Biochemist: The target is an acyl carrier protein from Actinomycetes: MAHMTVDDVRRILVECAGVDDSIDITGDISDRPFDELGYDSLALMESAAQIKQEFGVVVPDDELVEVETPRALIDLVNGLVTEAAAA

The starting antibody Fv, numbered sequentially along each chain, is: VH: QVQLVQSGAEVKKPGASVKVSCKASGYIFTVFSLHWVRQAPGQGLEWMGRIRVSDGKTKYAPRLQDRVTMTRDTSTSTVYMELSSLRSEDTAVYYCARTLHGDPSGLAVWGQGTTVTVSS VL: DVVMTQSPLSLPVTLGQPASISCKSSQSVYLGDGYTFLNWFQQRPGQSPRRLIYKGSNRASGVPDRFSGSGSGTDFTLKISRVEAEDVGVYYCMQSLQSPKTFGQGTRLEIK

Here is the predicted structure of the unmutated complex.
């Protein structure tokens, strides 16, 4: 039932899709677009399995493909976590 | 159960605006985007746009972006679609739709539709 | 815009016979090698659209198994193994990968 944080987003994307050494992804990246961080929609889709494993939620592909920033991803995942707990 | 219930039929004159509501129930309103799709009489489906309810951010079909506005009211679990500068070709049934938790894609849940007639 | 082209646009079918509807996209609606953003909808006369197939081949809950979807990339097919009277309506494919989301023109299925 843990809620996702910016640190979780960074870690999961690095683990699932790697990191471009020329791009600084440290610090508060909440409002930086994923494409500026070096991640495309495919990287997000590849991270969905890890998100399911860690947070217990299935993120709809149509919602996930439109997520542009870590903040948007966090809101989506944490909303799903909250909805699952309320059920 | 998840339900989307839309406001009633509207008759408008050219140049006016229409605001259609879509009230959601049976889920946590802020989790899912809501989409609007319209259908002119005898015609196919046209995606108009969507609103991400959590932050209010929108994407609109380029053909409509100068005339369409989508908003949400979290206190009433309602999304609104407003189309301005109406023309006769805007006569259509307007639907709201969303995805479903545990159902990984597509527009799984649809409102009943709202008929908007634009006539002089 | 991704253009979705359905064929045929009109499909008269004898009860109990199979039906097949093609949908072709002007661009791939496939992300990577595992993510397909192609949906099929049925619209019965006077009703809201009803989702039949998502992710190219997955039946939505409550959809009879006589409906199936297949295809990849740009070419997709909806099949009905044995058409029943309740299948009368218009069928639409939709891509949801790119904005704006776009529908095919529709295929009107009728019993002849």

Structural biologist: All structures and binding effects here are predicted from modelled interfaces, not measured.

Biochemist: Is predicted binding gained or reduced with VH K59H and D103W together?

Structural biologist: Greatly reduced from the start. VH Lys59 originally grazes target Glu66, and VH Asp103 grazes target Pro60. The double mutant has no reliable pose, and neither mutation can be blamed alone.

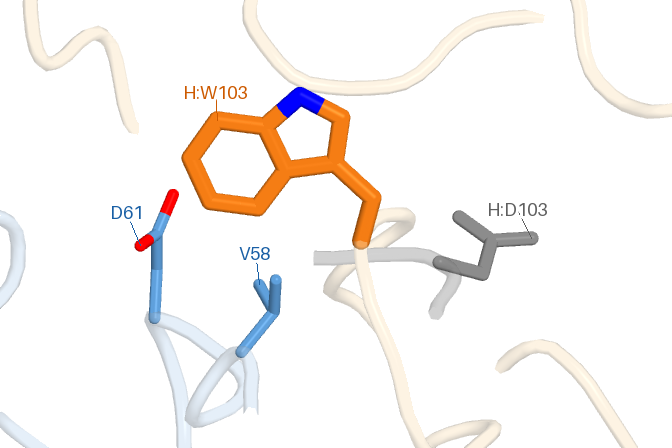
VH D103W with target Val58 and Asp61, showing the old side chain in gray, the new in orange and target residues in blue. Only one of the repeated predictions is pictured each time, with dashes for its possible hydrogen bonds; only those that persist from model to model count as bonds in the text.

Biochemist: Does VL L97F sacrifice binding strength?

Structural biologist: Yes, much of the predicted strength goes. Leu97 in CDR-L3 only brushes target Val65. An aromatic ring may not fit there, but the mutant's placement is too uncertain to tell.

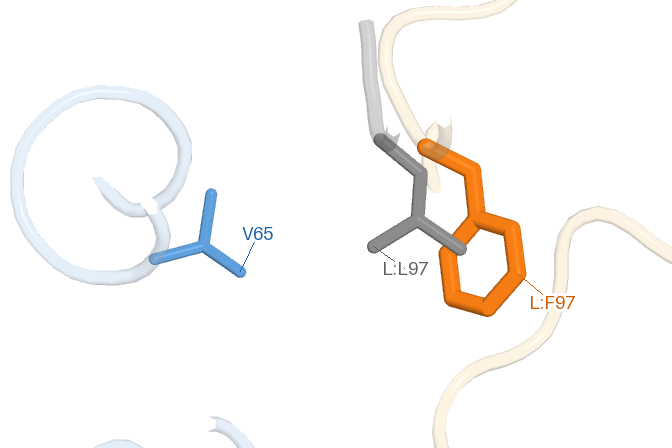
VL L97F with target Val65.

Biochemist: Assess whether VH R50Y damages binding.

Structural biologist: It does; modelled binding suffers badly. Arg50 in CDR-H2 forms a salt bridge with target Glu66. No dependable pose emerges for tyrosine, but losing the positive charge is a plausible cause.

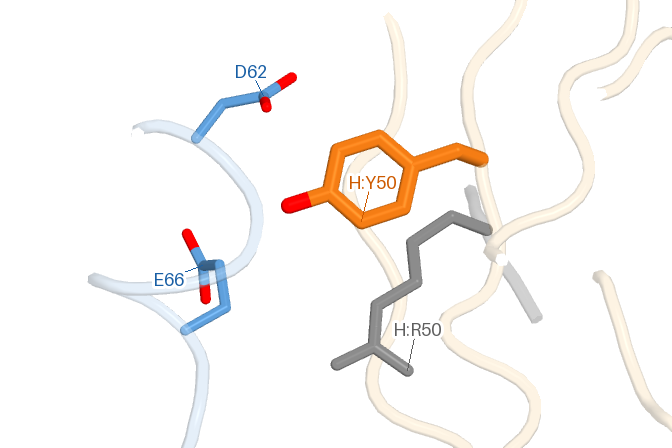
VH R50Y with target Asp62 and Glu66.

Biochemist: Is binding impaired by VL Y35N?

Structural biologist: No, it's predicted to be roughly preserved. Tyr35 in CDR-L1 rests against target Leu42 and Met45 and hydrogen-bonds to the latter's backbone. Asparagine keeps only the Met45 packing, while VL Leu31 also reaches that methionine, perhaps compensating. The start remains the running best.

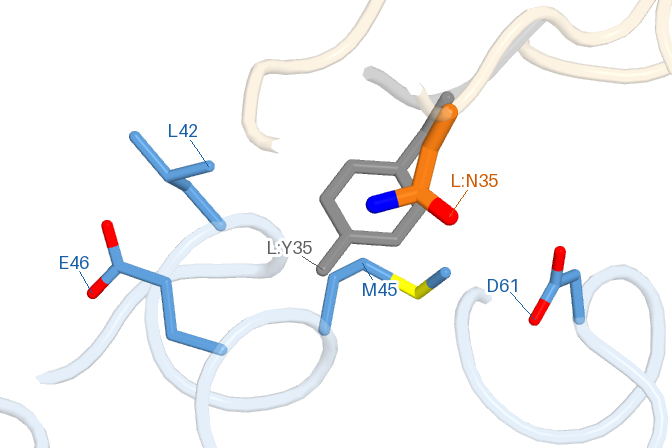
VL Y35N with target Leu42, Met45, Glu46 and Asp61.

Biochemist: What happens to affinity when VH V31Y is introduced?

Structural biologist: Predicted affinity falls steeply. Val31 in CDR-H1 nestles against Gly79 and Leu80 on a target helix. Tyrosine may be too bulky for that close approach, though it yields no trustworthy pose.

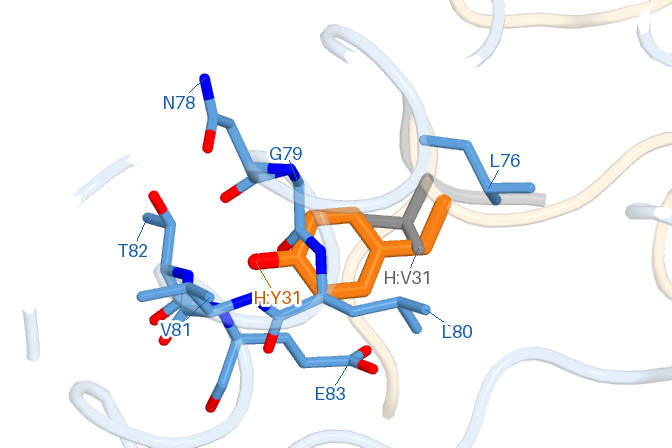
VH V31Y, laid onto the earlier design's pose, with target Gly79, Leu80 and their neighbours.

Biochemist: Does VH T99S improve binding, or is it a liability?

Structural biologist: Neither; it's computed to be about neutral and isn't kept. Thr99 in CDR-H3 hydrogen-bonds to target Glu63, whereas serine lies against target Pro60. That hydrogen bond appears replaceable.

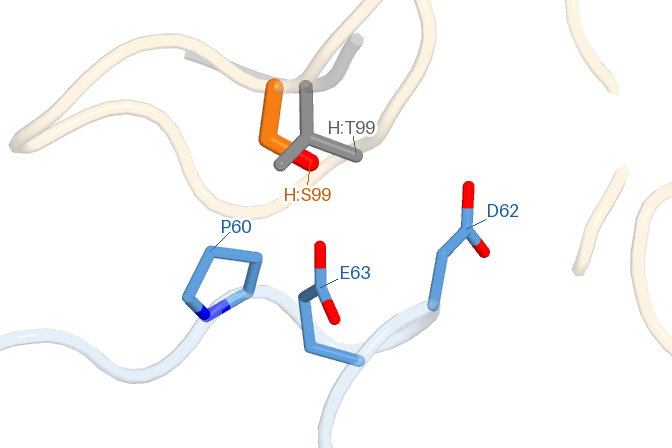
VH T99S with target Pro60, Asp62 and Glu63.

Biochemist: Is binding gained or reduced with VL Y35L?

Structural biologist: Neither; predicted binding is about unchanged, so tyrosine stays. Like asparagine, leucine holds on to target Met45 but gives up the backbone hydrogen bond and target Leu42, suggesting neither is essential.

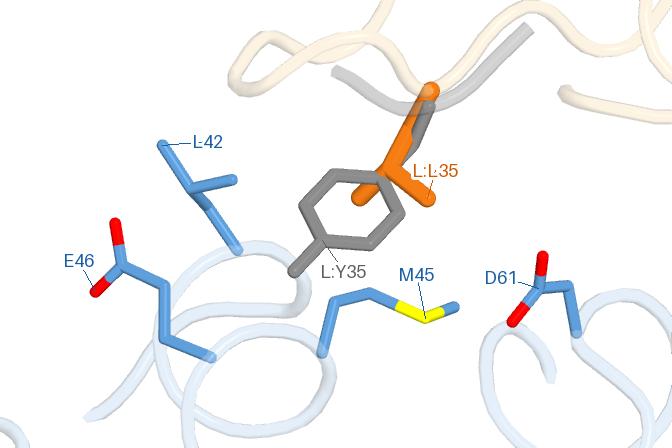
VL Y35L with target Leu42, Met45, Glu46 and Asp61.

Biochemist: Does VL L31Q sacrifice binding strength?

Structural biologist: Yes, the expected loss is large. Leu31 in CDR-L1 sits against target Ser41 and Leu42. Polar glutamine probably partners that target leucine poorly, although the mutant can't be placed reliably.

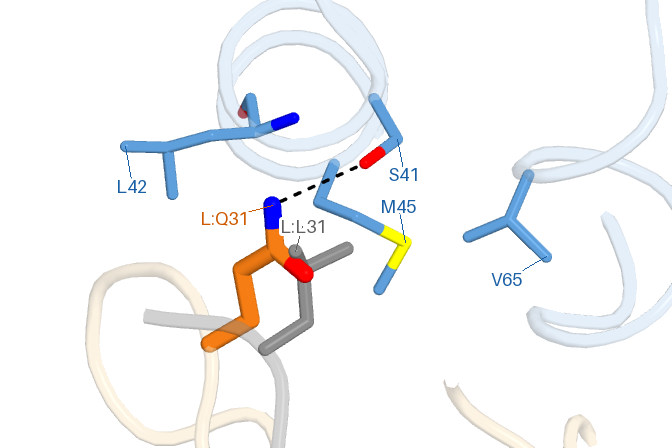
VL L31Q with target Ser41, Leu42, Met45 and Val65.

Biochemist: Assess whether VL S96K damages binding.

Structural biologist: It doesn't; modelled binding is essentially stable. Ser96 in CDR-L3 hydrogen-bonds to target Asp62. Lysine instead makes a salt bridge and packs against that aspartate, which VH Thr99 now touches too. The cost of burying charge may offset these gains, and lysine isn't carried forward.

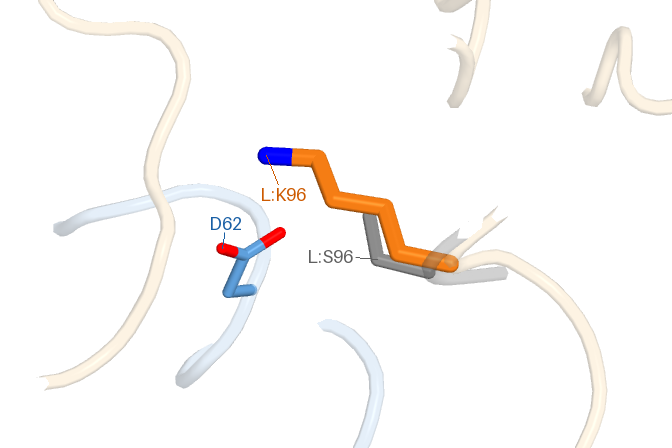
VL S96K with target Asp62.

Biochemist: Is binding impaired by VH S105A with VL L97Y?

Structural biologist: Yes, severely, in the prediction. Ser105 in CDR-H3 originally skims target Asp61 and Asp62, and VL Leu97 skims target Val65. The design has no credible pose. It echoes the earlier aromatic substitution at VL 97, but the two mutations' effects can't be separated.

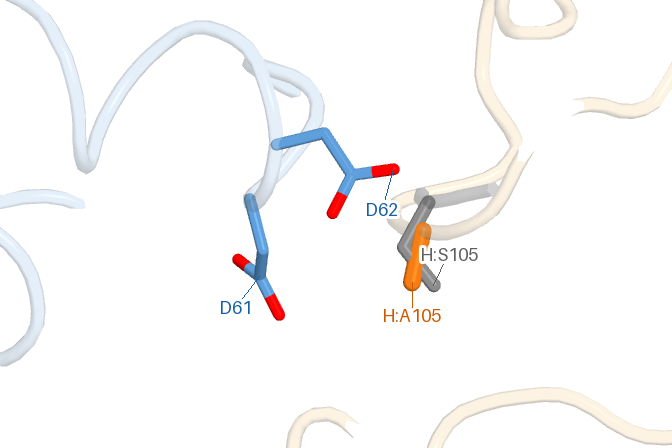
VH S105A with target Asp61 and Asp62.

Biochemist: What happens to affinity with VL L31F?

Structural biologist: Computed affinity drops sharply, and no firm pose shows what replaces leucine's contacts with target Ser41 and Leu42. Since both glutamine and phenylalanine fare badly, leucine's shape probably matters as well as its hydrophobicity.

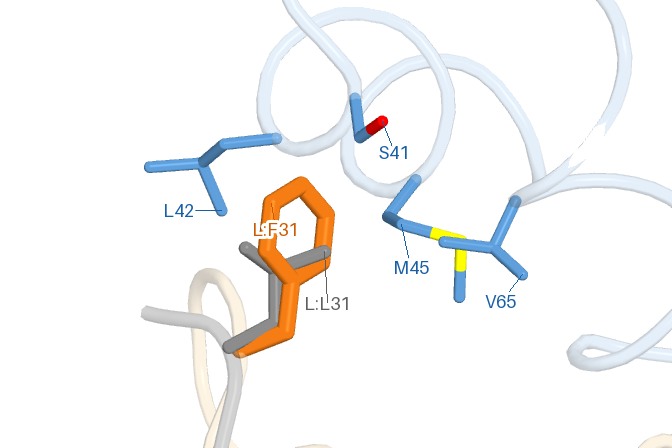
VL L31F, laid onto the earlier design's pose, with target Ser41, Leu42, Met45 and Val65.

Biochemist: Does VH P104E improve binding, or is it a liability?

Structural biologist: It greatly improves predicted binding and becomes the running best. Pro104 in CDR-H3 shares a backbone-to-backbone hydrogen bond with target Asp61; glutamate loses it and merely grazes target Pro60. The contacts don't explain the gain, especially on so acidic a surface. Removing proline might let the loop settle differently.

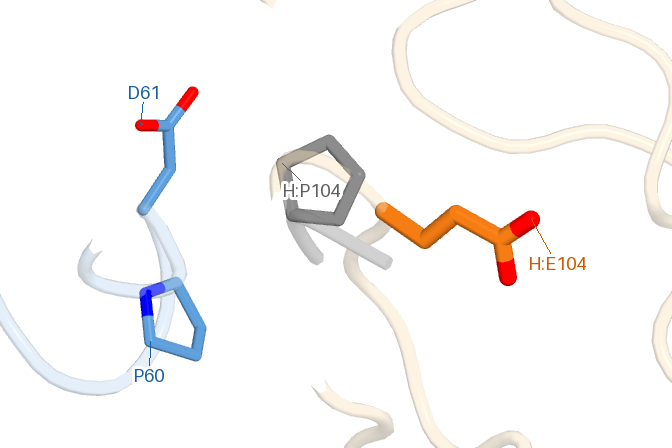
VH P104E with target Pro60 and Asp61.

Biochemist: On that background, is binding gained or reduced with VH I28R?

Structural biologist: A large reduction is predicted. In CDR-H1, arginine keeps isoleucine's packing against target Thr82 and Glu83 but loses the backbone hydrogen bond to Glu83. Elsewhere, VL Tyr35 leaves target Leu42, and VL Asp33 approaches the like-charged target Glu46. Together these may outweigh a new salt bridge between VH Arg50 and target Glu68.

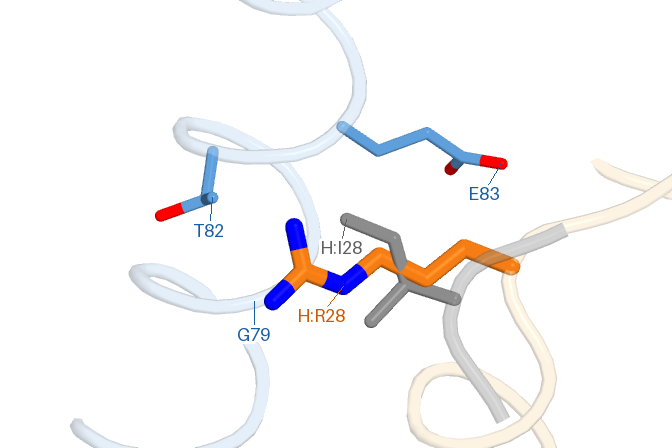
VH I28R with target Gly79, Thr82 and Glu83.

Biochemist: Does VH H101S with VL Y35F sacrifice binding strength?

Structural biologist: No, predicted strength improves, and both join the running best. His101 in CDR-H3 touches and hydrogen-bonds to target Glu83, while serine just brushes target Pro60. VL Phe35 still covers target Leu42 and Met45 but, lacking the hydroxyl, loses the hydrogen bond. These losses don't account for the improvement, and neither mutation earns sole credit.

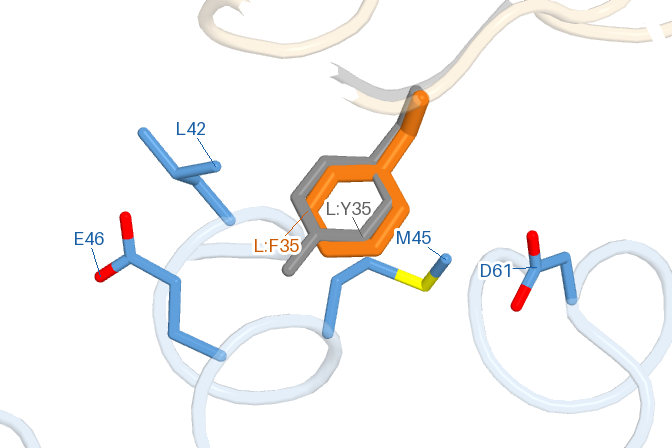
VL Y35F with target Leu42, Met45, Glu46 and Asp61.

Biochemist: Assess whether VL S96H damages binding.

Structural biologist: It does; computed binding falls far below the running best. Histidine hydrogen-bonds to target Asp62, as serine does, but VL Asp33 now presses against target Glu46. Repulsion between those acids may contribute. Size alone seems an unlikely cause, since lysine is tolerated in the starting design.

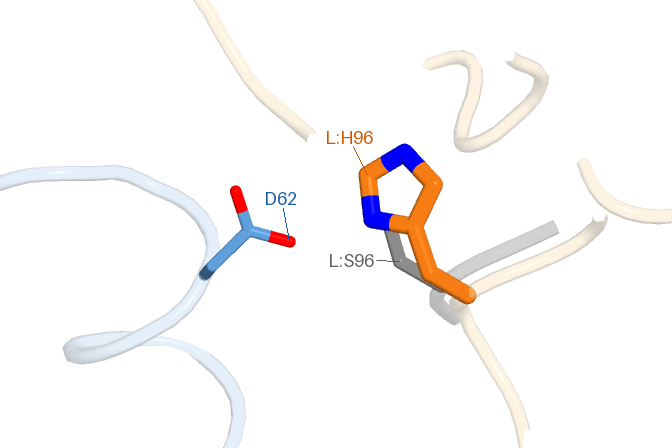
VL S96H with target Asp62.

Biochemist: Is binding impaired by VH F32L?

Structural biologist: Not at all; predicted binding is enhanced, making this the running best. Beforehand, Phe32 in CDR-H1 contacts only target Glu63, whereas leucine also reaches the nonpolar target Pro60 and Leu80. VH Ile28 loses target Thr82 and its backbone hydrogen bond to target Glu83, but VH Thr30 and the VH Val31 backbone now bond to that glutamate. VH Arg52 also meets target Leu76. The smaller side chain may help the loop seat against the helix.

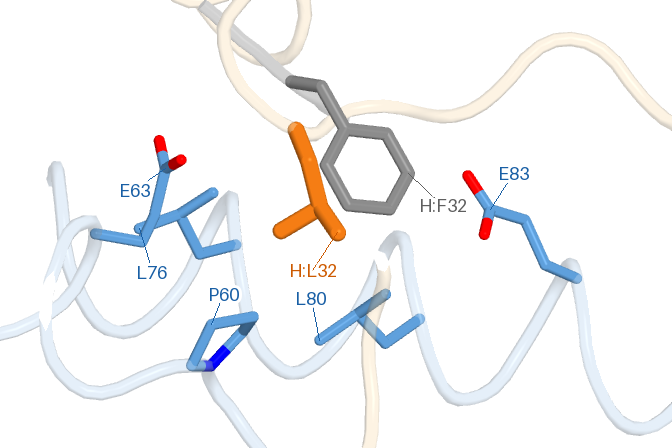
VH F32L with target Pro60, Glu63, Leu76, Leu80 and Glu83.

Biochemist: What happens to affinity when VH G102A is introduced?

Structural biologist: Expected affinity holds about steady, so glycine stays. Gly102 in CDR-H3 scarcely reaches target Val58 and Pro60, and alanine only grazes Val58. The added methyl seems to find little to grip.

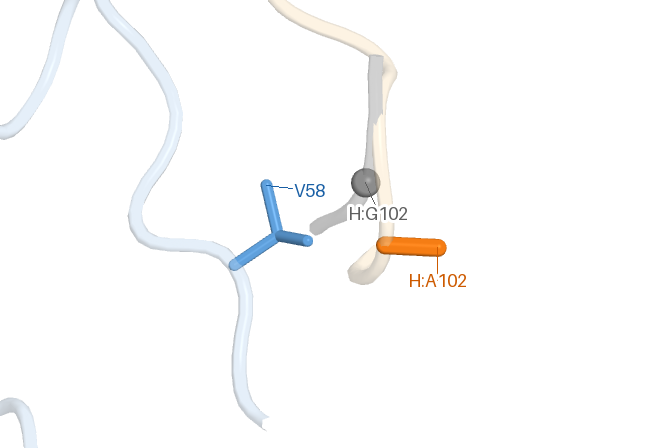
VH G102A with target Val58.

Biochemist: Which design is best overall?

Structural biologist: The one carrying VH F32L, H101S and P104E with VL Y35F. It has a confidently modelled interface and is predicted to bind far better than the start: VH: QVQLVQSGAEVKKPGASVKVSCKASGYIFTVLSLHWVRQAPGQGLEWMGRIRVSDGKTKYAPRLQDRVTMTRDTSTSTVYMELSSLRSEDTAVYYCARTLSGDESGLAVWGQGTTVTVSS VL: DVVMTQSPLSLPVTLGQPASISCKSSQSVYLGDGFTFLNWFQQRPGQSPRRLIYKGSNRASGVPDRFSGSGSGTDFTLKISRVEAEDVGVYYCMQSLQSPKTFGQGTRLEIK

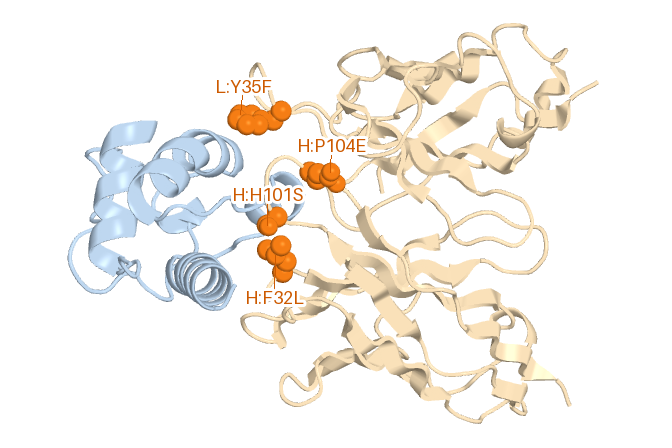
The whole final complex, with the target pale blue, the binder pale orange and side chains that differ from the start as orange spheres.

Biochemist: What does this target want from a binder?

Structural biologist: The predictions favor positive and polar partners for its acidic residues. VH Arg50 and VL Lys101 pair with target Glu66, VH Arg52 with target Glu68, and VL Lys55 with target Asp61. Hydrogen bonds link VL Ser96 to target Asp62, VH Ser33 to target Glu63, and VH Thr30 to target Glu83.

They also favor compact aliphatic side chains: VH Val31 and Leu32 against target Leu80, and VL Leu31 against target Leu42. VL 35 is more permissive, with every variant tried retaining contact with target Met45. In CDR-H3, glutamate is preferred to proline at 104, and Ser101 does well in combination with VL Phe35, though contacts explain neither result.

They disfavor tyrosine at VH 31 or 50, aromatics at VL 97, glutamine or phenylalanine at VL 31, arginine at VH 28 and histidine at VL 96. The last two both bring VL Asp33 near target Glu46, so watch for like charges meeting beyond the mutated site.